# Shaping a minibinder against a Hahella cassette protein

The starting design is a helical minibinder of 69 residues that rests three helices and their connecting loops on an integron gene cassette protein from Hahella. Nothing here comes from an assay: the structures and all changes in binding are a model's predictions.

Target: MNKDIWLIYHKSSLSPRSSINMDGSDYMVGVSAVPAREMMEAIELFKEHLREDYMAPMELWKCVKWGSGDYGLESEIGADIEESVTLAQASNTTITTGISSEFLADLEEELVAVKPG

Starting binder: SVEEILDGVLEYFRRMGRFSAARELEELASSSDPLSIESLIEALMKALGRSREAAERLIRKGMEIAERR

Predicted structure:
């Protein structure tokens, strides 16, 4: 009946026109909180969200339902994931937390926290 | 101005969904007396837990964002 929140862990392209591309990065890595009734719907809504902002998925690493497990919450990104879920629930829209490629070179630990392996 | 740079960095954090970093940066910056480039660098290093070089790169991005406004 009501939507769940799905967490999609991903690497996605950025373009100069993307609203979140404020630093000229080619891509970002992050976690998107997507309100949806099921996993396949969440993935489609996620893709539409990216397309609307001139982005495209490059790699999808994980898609899990919020509320069922451990989401890597030992870091600051874990707190941001929780807030993304709250905002997604309130707005019924996709909310993303992540990091742009321009800063990723100094933040390899954040890549490890998001990307499995 | 330094305040415009701060606002640019906060906008970057919020758009990227880095909410806890944005709140910590605001708190650290509000406790600075006075707010200067050096105190902003120190606040960014604490908020990010990262090197001075990472903080300085963010300062440059904040300047770019501020200039677009």
């Amino acid at each position: 009946m009501n939507k769940d929140i799905w967490l999609i862990y991903h690497k996605s392209s950025l373009s100069p026109r993307s609203s979140i591309n404020m630093d000229g990065s080619d891509y970002m890595v992050g976690v998107s909180a997507v309100p949806a009734r099921e996993m396949m719907e969440a993935i489609e809504l996620f893709k539409e969200h990216l397309r609307e902002d001139y982005m495209a998925p490059m790699e999808l690493w994980k898609c899990v339902k919020w509320g069922s497990g451990d989401y890597g919450l030992e870091s600051e990104i874990g707190a941001d994931i929780e807030e993304s879920v709250t905002l997604a629930q309130a707005s019924n829209t996709t909310i993303t937390t992540g990091i742009s490629s321009e800063f990723l070179a100094d933040l390899e630990e954040e890549l490890v926290a998001v990307k499995p392996g | 101005s330094v305040e415009e740079i701060l606002d640019g960095v906060l906008e970057y954090f919020r758009r990227m969904g880095r909410f806890s970093a944005a709140r910590e940066l605001e708190e650290l910056a509000s406790s600075s007396d006075p707010l200067s480039i050096e105190s902003l660098i120190e606040a960014l290093m604490k908020a990010l837990g990262r090197s001075r070089e990472a903080a300085e790169r963010l300062i440059r991005k904040g300047m770019e964002i501020a200039e677009r406004r």

The binder's first helix lies over the target's Ile20 and Met22. Its following turn meets the target strand around Gly98, its second helix begins at the target's Asp80, and its fourth covers the target's Phe103. Each round makes several binder swaps in the baseline, the best design so far.

## The turn and the fourth helix

Round 1 swaps glycine 17 to valine, leucine 58 to methionine and arginine 68 to glutamine, yielding a binder predicted to grip less firmly than the baseline. No reliable pose emerges. The binder's Gly17 normally makes a backbone hydrogen bond to the target's Thr97, and a branched side chain may strain this turn.

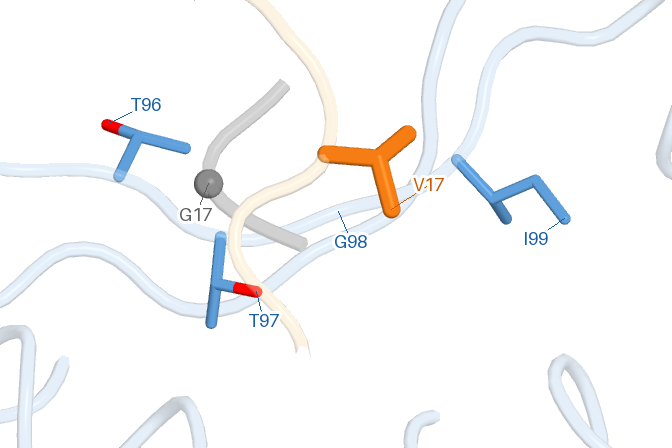
Glycine 17 to valine, overlaid on the earlier pose near the target's Thr97 and Gly98, with the old side chain gray, the new orange and target residues blue. Throughout, dashed lines are the polar contacts of just the one model drawn; a bond that most other predictions lack is treated as absent in the text.

Round 2 swaps leucine 10 to isoleucine, serine 39 to glutamate, alanine 54 to tyrosine and lysine 61 to serine. The predicted summary is an improvement, and all four carry forward. Where Ala54 hardly reached the target, Tyr54 rests against its Phe103, Asp106 and Leu107. That added coverage plausibly outweighs Lys61's lost hydrogen bond to the target's Asp23. Binder positions 10 and 39 make no lasting contact.

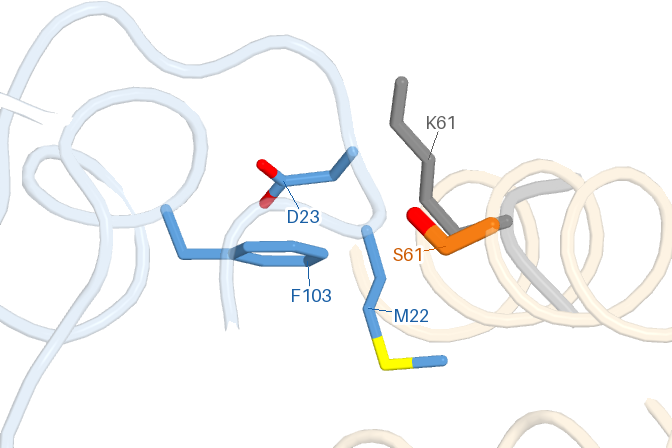
Lysine 61 to serine beside the target's Met22, Asp23 and Phe103.

## The first two helices

Round 3 swaps glutamate 11 to arginine, tyrosine 12 to histidine, phenylalanine 19 to proline and glutamate 64 to aspartate. The computed call is strongly unfavorable, with no dependable pose. Proline lacks the backbone NH that Phe19 presumably offers the target's Asp80, while histidine may not replace Tyr12's hydrogen bond to the target's Ser100.

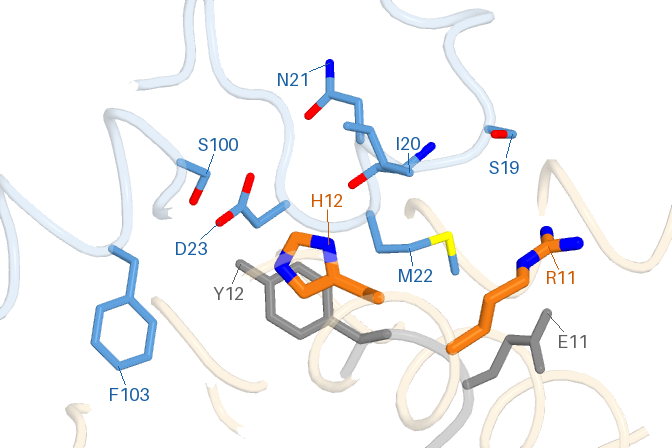
Tyrosine 12 to histidine and glutamate 11 to arginine near the target's Met22, Ser100 and Phe103.

Round 4 swaps methionine 16 to phenylalanine, serine 20 to threonine, glutamate 27 to alanine and arginine 57 to lysine. In a word, the prediction is better, making this the baseline. Phe16 keeps the backbone hydrogen bond to the target's Gly98 and reaches its Met28, perhaps filling this hydrophobic patch more fully. Thr20 preserves serine's bonds to the target's Asp80, and Lys57 adds one to the backbone of its Glu102. Ala27 stays clear of the target.

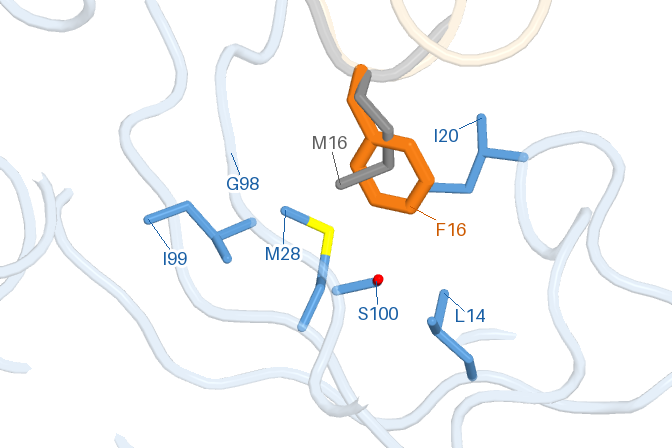
Methionine 16 to phenylalanine among the target's Ile20, Met28 and Gly98.

Round 5 swaps tyrosine 12 to phenylalanine, phenylalanine 19 to leucine and arginine 50 to methionine. According to the prediction, it binds worse than the baseline. Leu19 still reaches the target's Glu83 but not its Ser84 or Leu87, suggesting that this surface suits a broad ring. Phe12 also gives up hydrogen bonds, and Met50 a salt bridge, so the cause is uncertain.

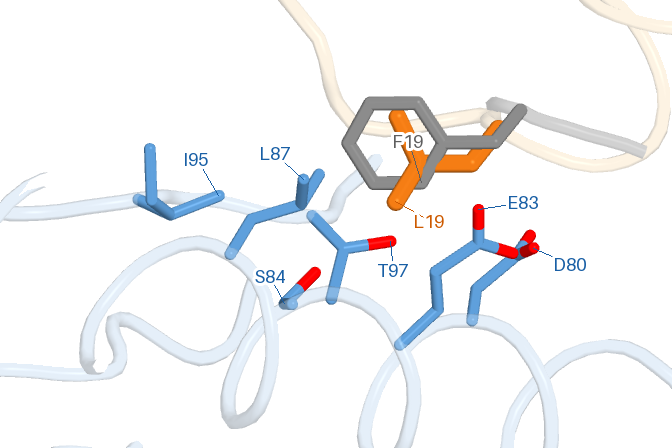
Phenylalanine 19 to leucine beside the target's Glu83, Ser84 and Leu87.

## Around the target's Asp80 and Ser100

Round 6 swaps arginine 18 to methionine and threonine 20 to valine, and the modelled grip is much weaker. Arg18's salt bridges to the target's Asp80 and Glu110 disappear, as does Thr20's side-chain hydrogen bond to Asp80. Nonpolar replacements probably leave that carboxylate short of partners.

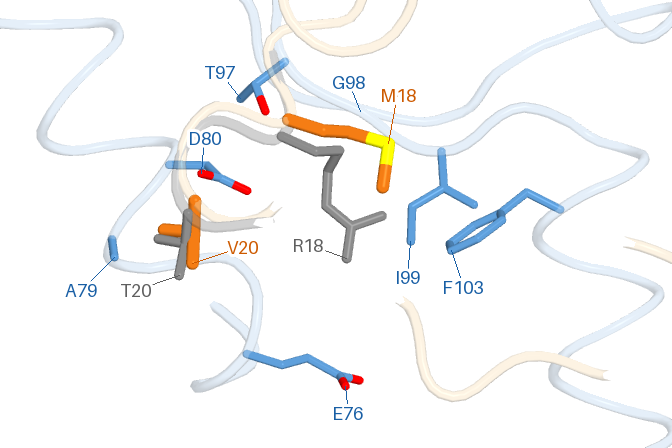
Arginine 18 to methionine and threonine 20 to valine near the target's Glu76 and Asp80.

Round 7 swaps tyrosine 12 to aspartate, glycine 17 to glutamate, arginine 50 to lysine and tyrosine 54 to methionine. The predicted summary is a large setback, without a trustworthy pose. Two rings that covered the target's Phe103 are gone, and the turn again loses its glycine. Either could be responsible.

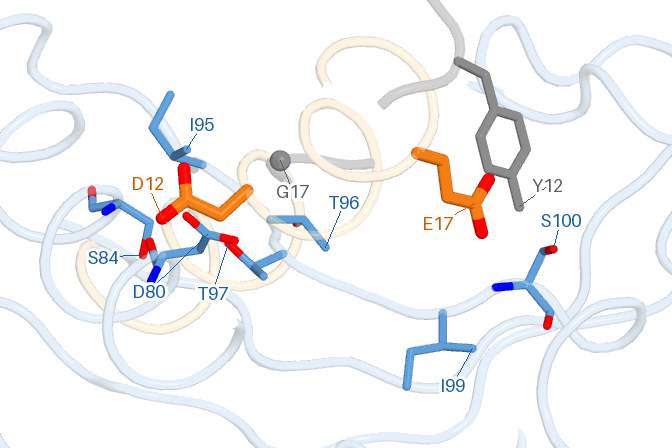
Tyrosine 12 to aspartate and glycine 17 to glutamate, overlaid on the earlier pose near the target's Thr97 and Ser100.

Round 8 swaps tyrosine 12 to phenylalanine, arginine 15 to alanine and glycine 49 to lysine. The computed call is favorable, so these join the baseline. Phe12 loses its hydrogen bonds but lies against the target's Met22, Asp23 and Phe103. Ala15 drops a bond to the target's Ser19 while still touching its Ile20 and Met22, and Lys49 makes no lasting contact. Arg18 gains a salt bridge to the target's Glu76. Since Phe12 also appeared in round 5, its hydroxyl seems dispensable, and the other swaps there become likelier suspects.

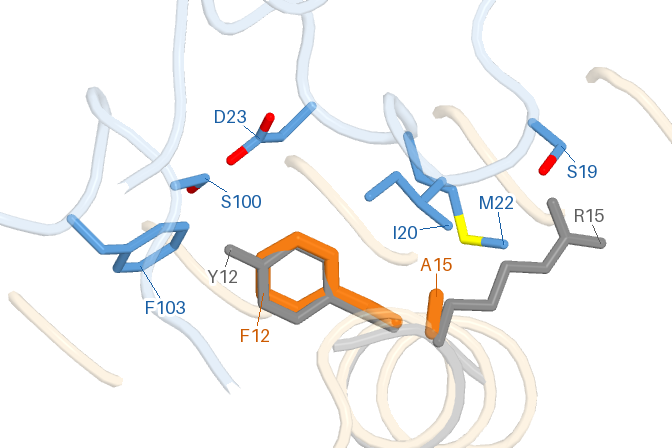
Tyrosine 12 to phenylalanine and arginine 15 to alanine near the target's Ile20, Met22 and Phe103.

## The turn and the acidic patch

Round 9 swaps arginine 18 to asparagine, glutamate 24 to leucine, tyrosine 54 to glutamate and leucine 58 to methionine. In brief, the prediction is far worse, and no pose is convincing. Asparagine cannot reproduce Arg18's salt bridges to the target's Glu76 and Asp80, and Glu54 puts negative charge where a ring met its Asp106.

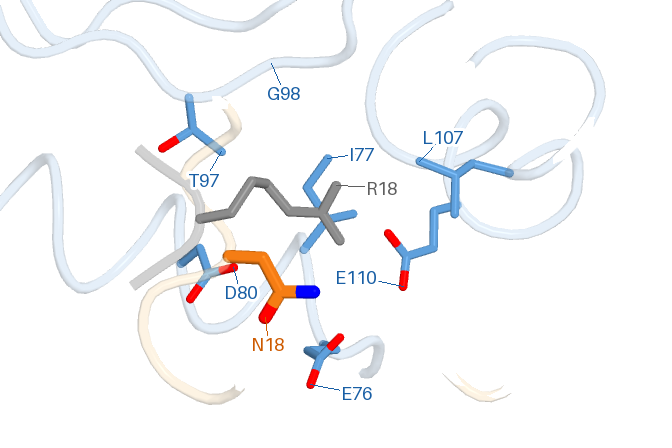
Arginine 18 to asparagine, overlaid on the earlier pose near the target's Glu76 and Asp80.

Round 10 swaps alanine 15 to leucine and arginine 18 to glutamine. The variant is predicted to bind much worse than the baseline. Gln18 hydrogen-bonds to the backbone of the target's Gly98 but forms no salt bridges. The binder shifts, taking Leu15 off the target's Met22 and Phe12 off its Phe103. A neutral amide appears to be a poor substitute for charge.

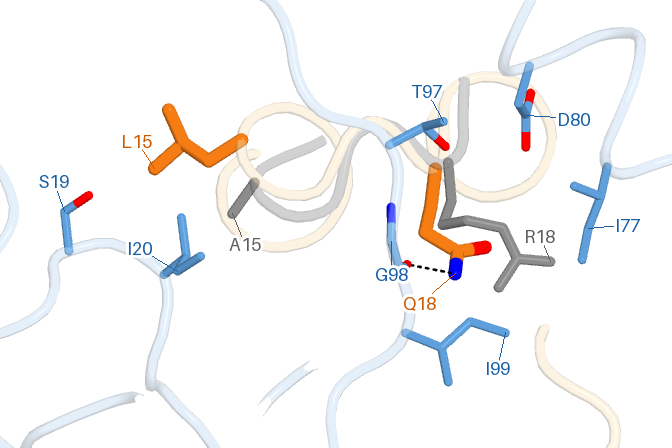
Arginine 18 to glutamine and alanine 15 to leucine near the target's Ile20, Asp80 and Gly98.

Round 11 swaps glutamate 11 to serine, arginine 18 to tyrosine and leucine 58 to histidine, giving a binder expected to hold less firmly. Ser11 and His58 retain contact with the target's Met22 and Phe103 respectively. Tyr18 only grazes the target, which points again to the missing salt bridges.

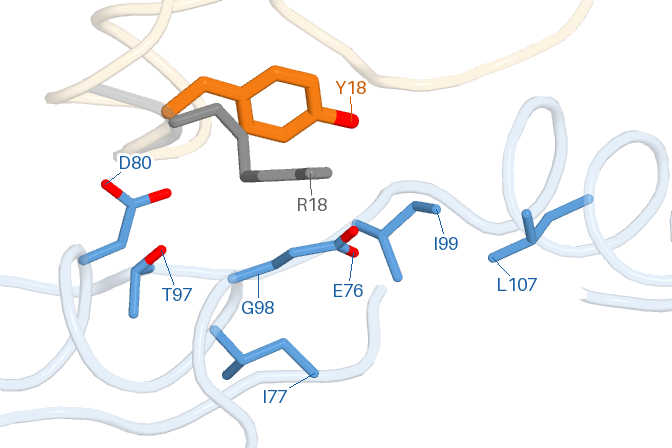
Arginine 18 to tyrosine beside the target's Glu76, Asp80 and Gly98.

Round 12 swaps phenylalanine 16 to arginine and arginine 50 to lysine. The predicted summary is a neutral change, and the baseline stays. Arg16 keeps the backbone bond to the target's Gly98, trading hydrophobic packing for a salt bridge with its Asp23 and hydrogen bonds to its Ile20 and Ser100. Those may roughly compensate. Lys50 still pairs with the target's Glu110, though not its Glu109.

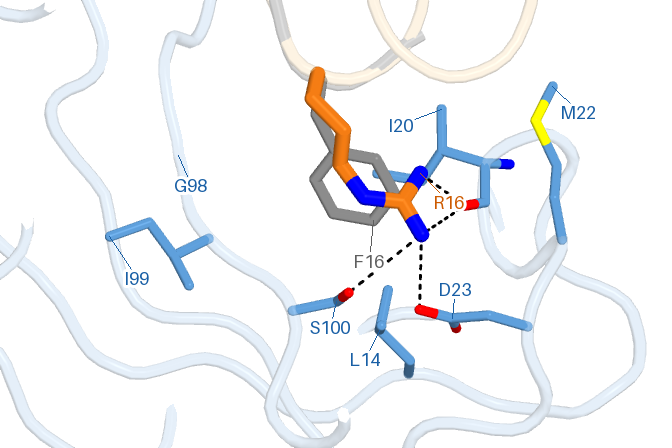
Phenylalanine 16 to arginine among the target's Ile20, Asp23 and Ser100.

Round 13 swaps arginine 18 to methionine and phenylalanine 19 to glutamate. The computed call is very unfavorable, leaving no credible pose. The pair removes a positive charge and adds a negative one beside the target's Asp80 and Glu83, probably exchanging attraction for repulsion.

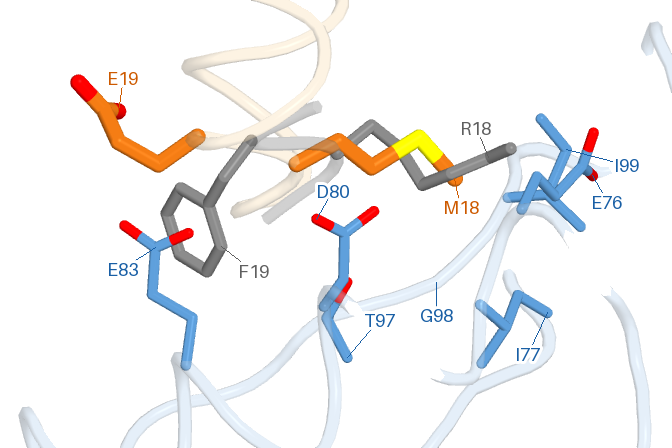
Arginine 18 to methionine and phenylalanine 19 to glutamate near the target's Asp80 and Glu83.

## The loop at binder position 50 and the first helix

Round 14 swaps arginine 50 to glutamate and isoleucine 59 to valine. The one-word prediction is better, and both carry forward. The local contacts do not explain it: position 50 abandons salt bridges with the target's Glu109 and Glu110 to sit near its like-charged Glu76, and Val59 has no steady contact. Subtle reseating may help, since Phe12 now reaches the target's Ile99 and Arg18 bonds to the backbone of its Gly98.

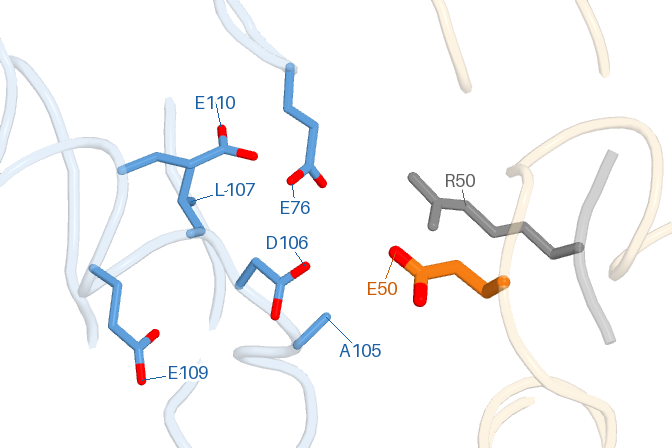
Arginine 50 to glutamate with the target's Glu76, Glu109 and Glu110.

Round 15 swaps glutamate 11 to lysine, phenylalanine 12 to tyrosine, glutamate 50 to alanine and isoleucine 65 to methionine. By the prediction, it binds far worse than the baseline. The pose moves: Lys11 leaves the target's Met22, Tyr12 leaves its Ile99 and Phe103, and Arg18 loses its Glu76. Earlier baselines accommodated Tyr12, so the hydroxyl alone is a doubtful explanation.

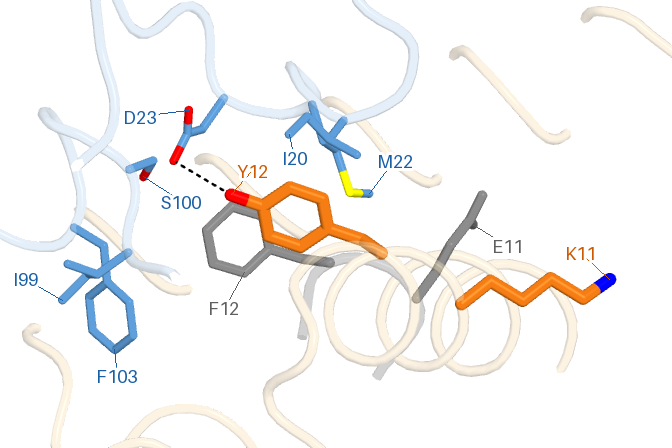
Phenylalanine 12 to tyrosine and glutamate 11 to lysine near the target's Met22, Asp23 and Phe103.

Round 16 swaps phenylalanine 12 to tryptophan, arginine 18 to tyrosine, glutamate 50 to arginine and leucine 58 to isoleucine, and the expected grip is much looser. The binder slides, with Trp12 and Ile58 leaving the target's Phe103 while Tyr18 and Arg50 settle onto it. This new packing apparently cannot replace Arg18's salt bridges.

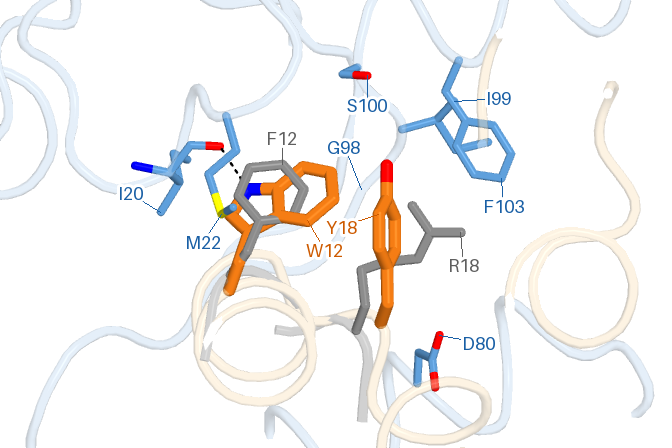
Phenylalanine 12 to tryptophan and arginine 18 to tyrosine near the target's Ile20, Asp80 and Phe103, with the old binder overlaid on the new pose.

## What the target wants

The best design comes from round 14 and accumulates the swaps of rounds 2, 4, 8 and 14. It is predicted to bind far better than the start, through a confidently modelled interface.

Final binder: SVEEILDGVIEFFRAFGRFTAARELEALASSSDPLSIEELIEALMKALKESREYAEKLVRSGMEIAERR

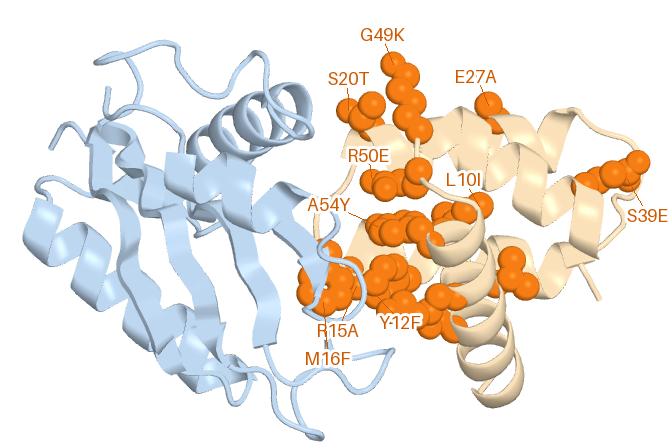
The final complex, with the target pale blue, the binder pale orange and side chains that differ from the start as orange spheres.

The predictions favor a binder that surrounds the target's Asp80 with partners: arginine at 18, which also pairs with the target's Glu76, backbone hydrogen bonds from 19 and 20, and a small hydroxyl side chain at 20. Every variant lacking Arg18 fares worse, although none changes it alone. They also favor glycine at 17 against the target's strand and phenylalanine at 19 reaching toward its Leu87.

Around that center, the favored binder places Phe12 and Phe16 over the target's Ile20, Met22 and Ile99, though arginine at 16 seems tolerable. Tyr54 and Leu58 cover the target's Phe103, and Lys57 meets its Glu102.

The predictions discourage neutral residues at binder position 18, proline or glutamate at 19, and losing the rings at 12 and 54. They give no reason to add positive charge everywhere on this acidic surface, since the best design does without salt bridges at position 50.